# Substitutions in a minibinder against a Bacillota phosphatase

The target was 2-hydroxy-3-keto-5-methylthiopentenyl-1-phosphate phosphatase from Bacillota.

Target sequence: MTKMVFFIDFDGTVTERDTCVAMTETFARGNWQELELKWQKGEISTEECAREIFKLFYASEQELKKFLLDNIKIDDHFITFAEFCRQKGHEIYILSDGYDFNIETILEKYGIRGIPYFANRLIIDGRRFDIECTYSSSTCAQCGTCKAELVEKLKPENALSIYVGDGYSDICAAKKADVIFAKGVLLSHLRQNGISAFAYNDFSDILKWASRR

Starting binder sequence: MNFDNMTPEDREELRVMKSALYKILGDNATEEQFRAALQLFFAYDGTEEEKDRVWEEFLKYRRAMR

Predicted complex (target, then binder):
Amino acid sequence: MTKMVFFIDFDGTVTERDTCVAMTETFARGNWQELELKWQKGEISTEECAREIFKLFYASEQELKKFLLDNIKIDDHFITFAEFCRQKGHEIYILSDGYDFNIETILEKYGIRGIPYFANRLIIDGRRFDIECTYSSSTCAQCGTCKAELVEKLKPENALSIYVGDGYSDICAAKKADVIFAKGVLLSHLRQNGISAFAYNDFSDILKWASRR
Amino acid sequence: MNFDNMTPEDREELRVMKSALYKILGDNATEEQFRAALQLFFAYDGTEEEKDRVWEEFLKYRRAMR
């Protein structure tokens, strides 16, 4: 029987929308799009980008939480997939370049417990925001959370490692896993570079594959 | 998988298995090590002839990756 460890991106993978983008579009004033373009081009780090965007935010903690609760949905099949993993003894880790605040708020909304996650910390003091990038790379400052190093550190010797993602931040980490499930720009990139991956639409596809193991 | 009548899904599975097993086993695995990994990580239930075919495909993949 195959033991599996799933490394799962949160924003746009577990959630239907990128929660960080959704918050920024809702609460940031000014030209935050310029900051995101610089980030996409690698001209500023995730930490630099996030700090500058949060300076543009007009919101309280309560307003952010209400927005996430009201507007962010998860994949219809994620809860079923997570319960399957728990019953089979498969491990799940959420790896995110987003924030603990977002992940905790949304997982609590859906009653999901017991899934460890690694993310940046959002520090809220009234209407001031700061971040702490606990899982940054010692050799690369591009991402706040270095998903690739976390995959290397956490993957076990005797289990199949699987990465599930959708975006540019997943590219390095996905390559570290044995098996990749990809959609969106991640899938396009992997195919352009001849890297084998399964395409998926939702967690029912992953559950079906995992159930045959 | 039936190598005489492979579906698109079978071909995708074969590609992913070869890539995963190469990441796990590296350049120097014996056929015996490969067969053990195939069973351990993928629970592959093919005939002995089908397992020979997967090994041949893996060797082609490994050569291309060098």

All structures and outcomes here were predicted by computer, and none was tested in the lab.

## Step 1: R15E

Arg15, on the binder's first helix, only grazed the target's Ser196. Replacing it with glutamate was expected to enhance affinity greatly, and the variant became the running best.

The backbone of Glu15 formed a hydrogen bond to Ser196, and the binder's Glu12 gained one to the backbone of target Ala199. Neither bond used the new side chain, so the benefit may have been indirect: reversing the charge perhaps let the helix settle against a site that includes several basic residues.

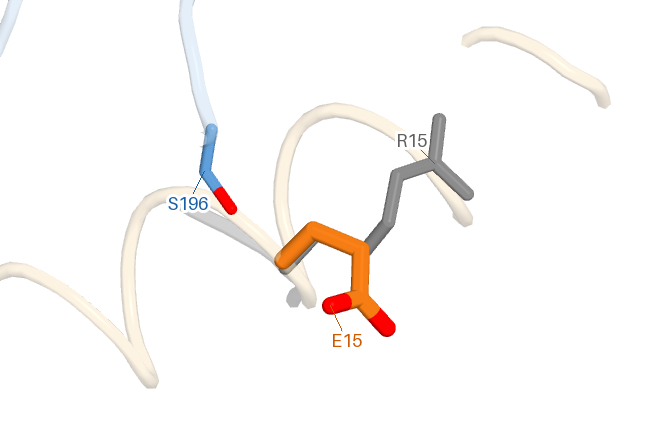
R15E beside target Ser196, with the old side chain in gray, the new one in orange and the target in blue. These views use one predicted model apiece and draw its polar contacts as dashes; a bond that most other predictions lack is treated as absent in the text.

## Step 2: F42I

Phe42, on the binder's second helix, lay against the target's Leu160, Val179 and Trp209. Isoleucine here was expected to reduce affinity, so phenylalanine stayed.

Ile42 made no lasting contact, and the binder shifted. Its Glu9 gained a salt bridge to target Lys208 and its Met17 met target Val179 and Phe198, but its Val16 left Val179, and its Glu15 and Leu40 lost their backbone hydrogen bonds. The shorter, branched side chain probably could not cover the hydrophobic patch as the ring had.

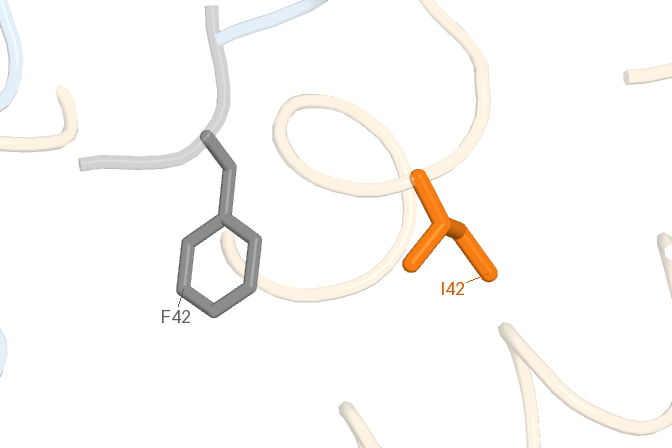
F42I, with the old binder laid onto the new pose.

## Step 3: E12W + F42H

The binder's Glu12 rested on target Phe198 and hydrogen-bonded to the backbone of Ala199, while its Phe42 covered target Leu160, Val179 and Trp209. With tryptophan and histidine in their places, a large reduction in affinity was expected, and neither was kept.

The binder could not be placed reliably, leaving no contacts to interpret. Tryptophan lacks the carboxylate and histidine is more polar than phenylalanine, so either could have been responsible.

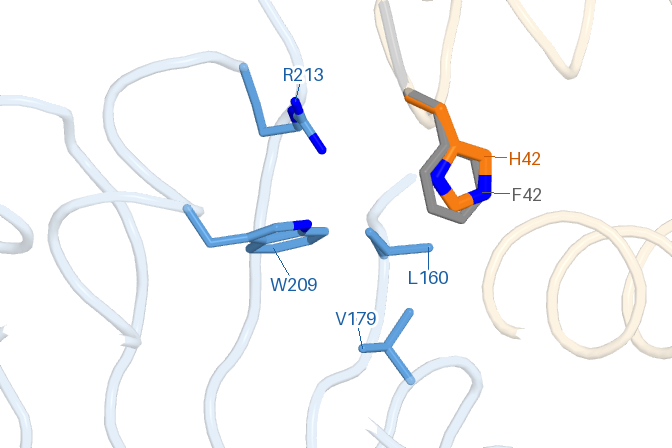
F42H laid onto the earlier design's pose, near target Leu160, Val179, Trp209 and Arg213.

## Step 4: E12F

This substitution changed only the binder's Glu12, the partner of target Phe198 and Ala199. It was expected to reduce affinity sharply, and the running best stood.

No dependable binding arrangement emerged. Although phenylalanine could in principle stack with Phe198, it cannot replace glutamate's hydrogen bond, which suggests that the polar contact mattered more than extra hydrophobic surface.

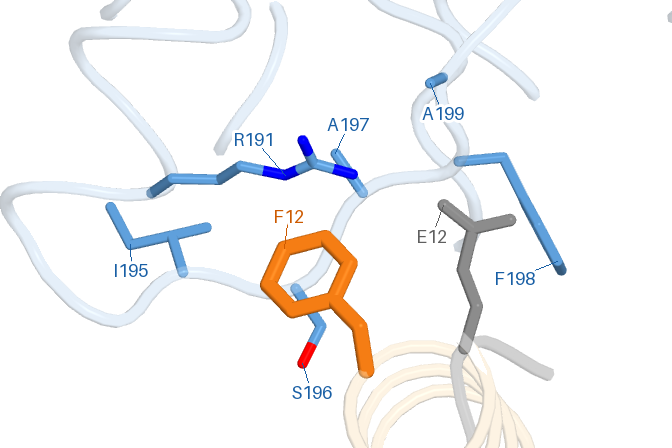
E12F among target residues including Arg191, Phe198 and Ala199.

## Step 5: A20E

Ala20, on the binder's first helix, sat against the target's Asp178. Glutamate at this position was expected to reduce affinity substantially and was not carried forward.

The binder's position became uncertain. A likely explanation is that glutamate crowded a space suited to a methyl group while bringing a negative charge up against the aspartate.

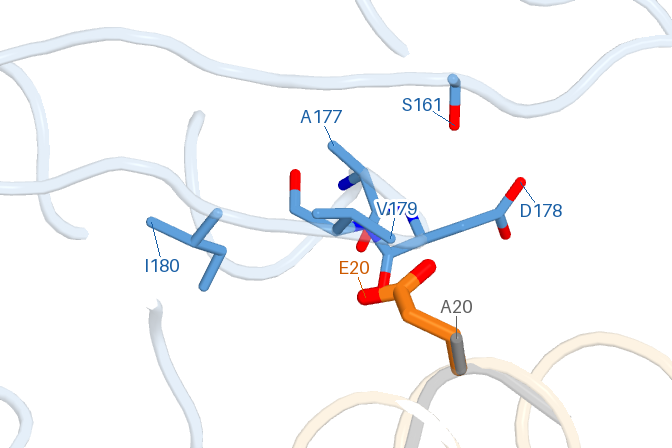
A20E laid onto the earlier design's pose, near target Ala177, Asp178 and Val179.

## Step 6: E13M + F41Y

The binder's Glu13 touched target Phe198 and formed a salt bridge with Arg213. Its Phe41 contacted target Ala159 and Leu160 and hydrogen-bonded through its backbone to Thr2. Together, methionine and tyrosine were expected to reduce affinity greatly, leaving the running best unchanged.

Met13 still reached Phe198 but could not form the salt bridge. Tyr41 leaned on Thr2 and Leu160 without the backbone bond, and the binder's Phe42 lost touch with target Trp209. The missing charge pair was a plausible cause, though this step did not separate the substitutions.

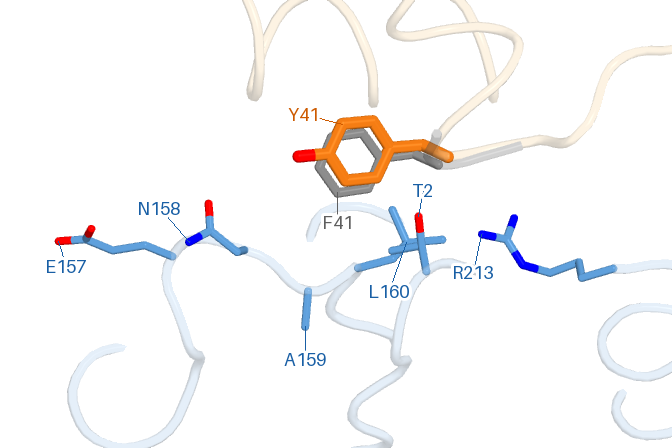
F41Y with nearby target residues, including Thr2, Ala159 and Leu160.

## Step 7: E15T + V16M

The binder's Glu15 bonded through its backbone to target Ser196, and its Val16 nestled among target Val179, Ser196, Ala197 and Phe198. A steep drop in affinity was expected with threonine and methionine, and both were set aside.

The prediction did not settle on a complex. Methionine may have been too long for valine's enclosed site, while threonine removed a negative charge and is less favorable in a helix.

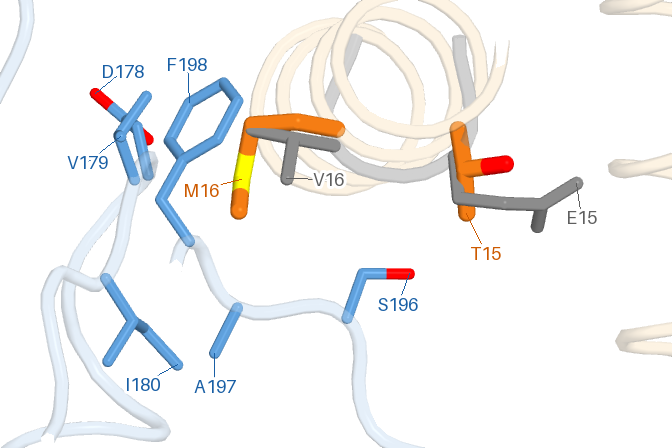
V16M and E15T near target Val179, Ser196, Ala197 and Phe198.

## Step 8: K23I

Lys23, farther along the binder's first helix, donated a hydrogen bond to the backbone of target Ala177. Swapping it for isoleucine was expected to reduce affinity by a wide margin, so lysine remained.

Ile23 merely brushed target Ala177 and Asp178. Lysine's reach and terminal amine were probably both useful, and its positive charge may also have suited the neighboring aspartate.

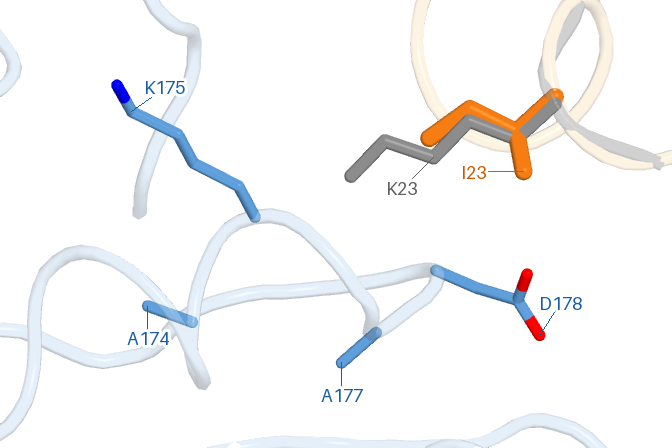
K23I beside target Ala174, Lys175, Ala177 and Asp178.

## Step 9: E13F + V16I

The binder's Glu13 and Val16 both touched target Phe198, with Glu13 also pairing with Arg213 and Val16 meeting Val179, Ser196 and Ala197. Phenylalanine and isoleucine were expected to reduce affinity severely, and the running best held.

There was no trustworthy placement to examine. Phenylalanine cannot make the salt bridge, and even isoleucine's one extra carbon might have crowded position 16, but their shares of the loss were unclear.

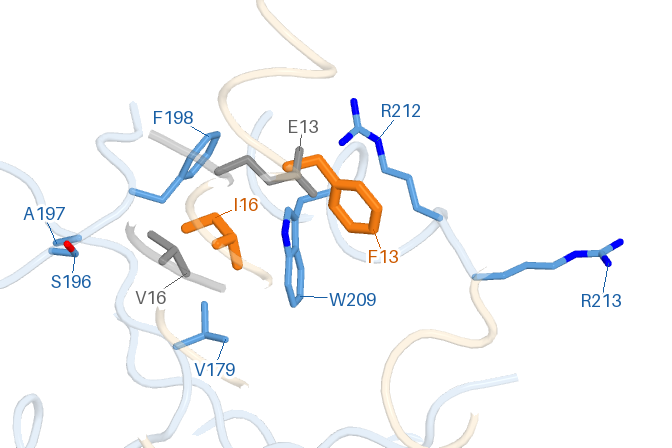
V16I and E13F with target residues including Val179, Phe198, Trp209 and Arg213.

## Step 10: L40F + F41Y

The binder's Leu40 and Phe41 each made a backbone hydrogen bond to target Thr2, and Phe41 also lay on Ala159 and Leu160. This pair of substitutions was expected to enhance affinity, and both joined R15E in the running best.

The earlier contacts survived. In addition, Phe40 reached target Asn158, Tyr41 hydrogen-bonded to the backbone of target Glu157, and the binder's Ala43 met target Arg213. Tyrosine apparently added a polar contact while keeping the ring's packing, though either substitution could have driven the gain. Its presence here also pointed suspicion toward E13M in step 6.

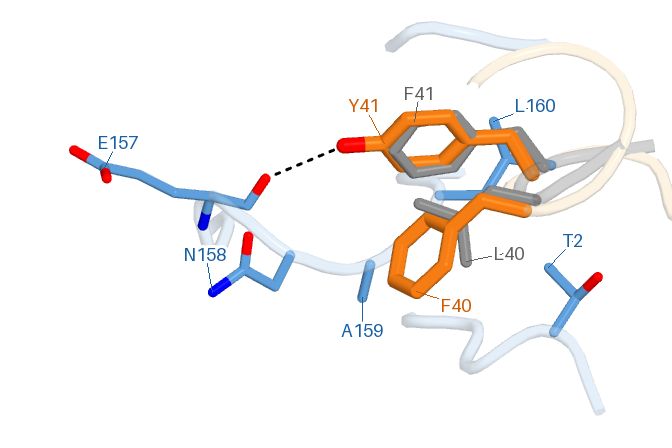
F41Y and L40F beside target Thr2, Glu157, Asn158, Ala159 and Leu160.

## Step 11: E15D + F40K

The binder's Glu15 and Phe40 made backbone hydrogen bonds to target Ser196 and Thr2, respectively, and the Phe40 ring rested against Asn158. Enhanced affinity was expected from aspartate and lysine, making this variant the running best.

Both backbone bonds persisted, and Lys40 now hydrogen-bonded to Asn158. An amine plausibly suited that polar amide better than a ring did. Asp15 kept the same charge and contact as glutamate, but a contribution from its shorter side chain could not be excluded.

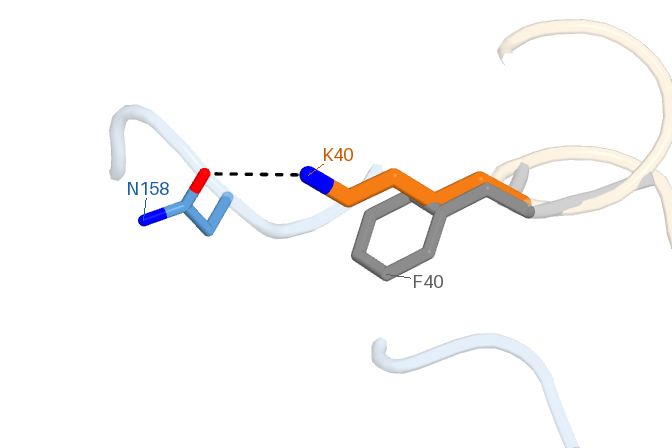
F40K next to target Asn158.

## Step 12: E12D + A20M

The binder's Glu12 engaged target Phe198 and Ala199, while its Ala20 faced target Asp178. Changing them to aspartate and methionine was expected to reduce affinity greatly, so neither was retained.

How this variant would dock was unresolved. Aspartate may have been too short to reach the Ala199 backbone, or methionine too bulky for position 20, as glutamate had seemed to be.

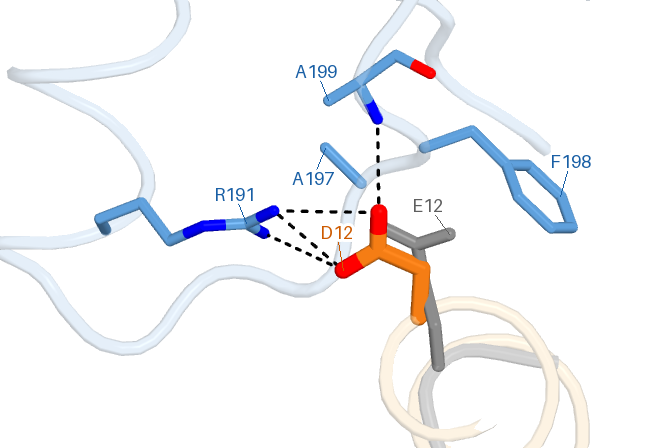
E12D near target Arg191, Ala197, Phe198 and Ala199.

## Step 13: D15I + K40N

In the running best, Asp15 bonded through its backbone to target Ser196, and Lys40 hydrogen-bonded to target Thr2 and Asn158. Isoleucine and asparagine brought a large expected reduction in affinity and were dropped.

Ile15 touched Ser196 without a hydrogen bond, and Asn40 kept only the backbone link to Thr2. The branched, uncharged isoleucine may have altered how the helix sat, and asparagine probably lacked the reach for Asn158. Either loss could have mattered.

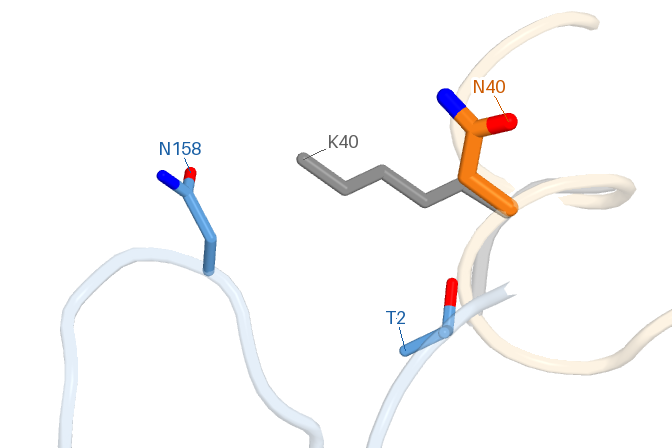
K40N with target Thr2 and Asn158.

## Step 14: E12Y

Tyrosine replaced the binder's Glu12, which lay on target Phe198 and bonded to the Ala199 backbone. Affinity was expected to fall sharply, and glutamate stayed.

The variant had no well-defined position on the target. Tyrosine can form hydrogen bonds, but its hydroxyl sits on a bulky, rigid ring and carries no charge. Along with the other variants here, this suggested a need for both glutamate's length and its carboxylate.

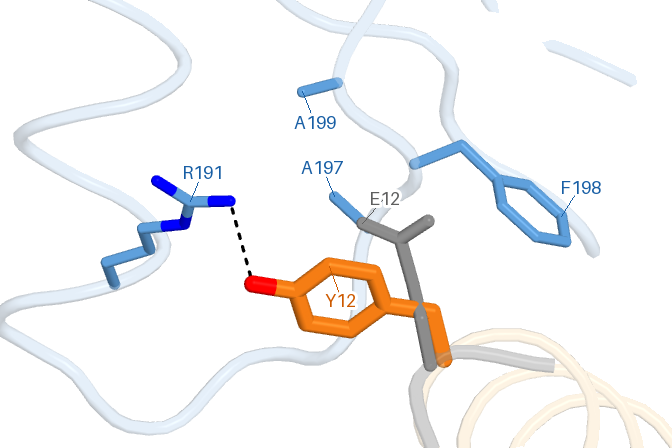
E12Y beside target Arg191, Ala197, Phe198 and Ala199.

## Step 15: E13M + D15E

The binder's Glu13 contacted target Phe198 and paired with Arg213, and its Asp15 held the backbone bond to target Ser196. Methionine and glutamate were expected to reduce affinity substantially, so the running best did not change.

Glu15 preserved its bond, whereas Met13 kept the Phe198 contact but lost the salt bridge. Elsewhere, the binder's Tyr41 traded packing with target Ala159 for Thr2, its Phe42 left Leu160, and its Ala43 left Arg213. Since Glu15 had served well earlier, E13M was the likelier cause, although it was never tried alone.

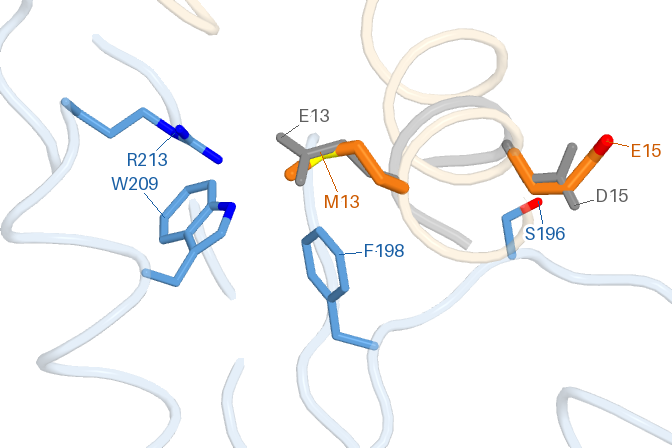
E13M and D15E with target Ser196, Phe198, Trp209 and Arg213.

## Step 16: A20E + I24G

Ala20 and Ile24, a helical turn apart on the binder, both pressed against target Asp178. Glutamate and glycine were expected to reduce affinity greatly and were not adopted.

The modelled complex was too uncertain to interpret. A20E alone had been enough for such a result in step 5, so the effect of I24G remained unknown, although glycine removes a packing side chain and tends to destabilize helices.

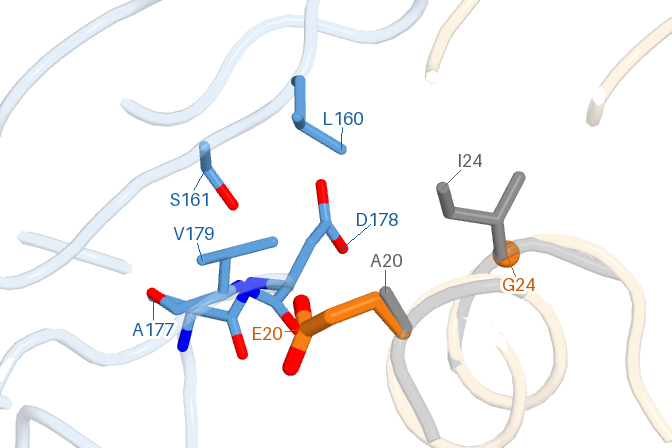
A20E and I24G laid onto the earlier design's pose, near target Ala177, Asp178 and Val179.

## The overall best design

The design from step 11 ranked highest. It differed from the start by R15D + L40K + F41Y, a combination expected to enhance affinity greatly, and its interface was predicted with confidence.

Final binder sequence: MNFDNMTPEDREELDVMKSALYKILGDNATEEQFRAALQKYFAYDGTEEEKDRVWEEFLKYRRAMR

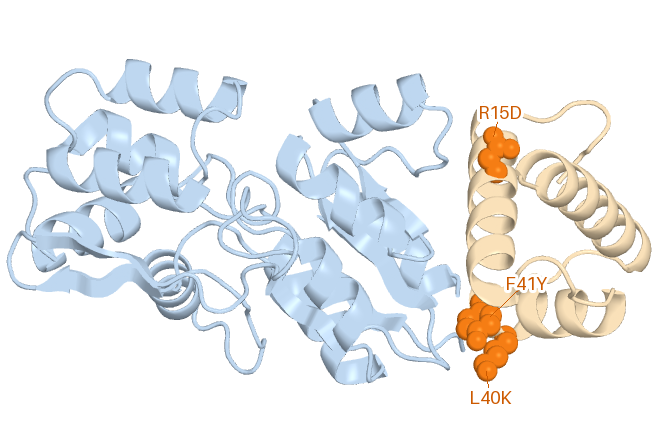
The whole final complex, with the target in pale blue, the binder in pale orange and side chains that differ from the start as orange spheres.

## What this target wants from a binder

The predictions favored a hydrophobic center, with the binder's compact Val16 between target Val179 and Phe198 and its aromatic Phe42 across target Leu160, Val179 and Trp209. Next to these, the binder's small Ala20 and aliphatic Ile24 lay against target Asp178.

Around that center, they favored polar side chains of suitable reach. On the binder's first helix, these were Glu12 for the target's Ala199 backbone, Glu13 for Arg213 and Lys23 for the Ala177 backbone, plus an acidic residue at position 15, near Ser196. On the second helix, Lys40 and Tyr41 supplied hydrogen bonds to target Asn158 and the Glu157 backbone, though each arrived with another substitution.

The clearest things to avoid, judging from predictions for single substitutions, were aromatic rings at binder position 12, arginine at 15, glutamate at 20, and isoleucine at 23 or 42. Paired substitutions also argued, less firmly, against shortening Glu12, removing the charge at 13 or 15, and enlarging Val16.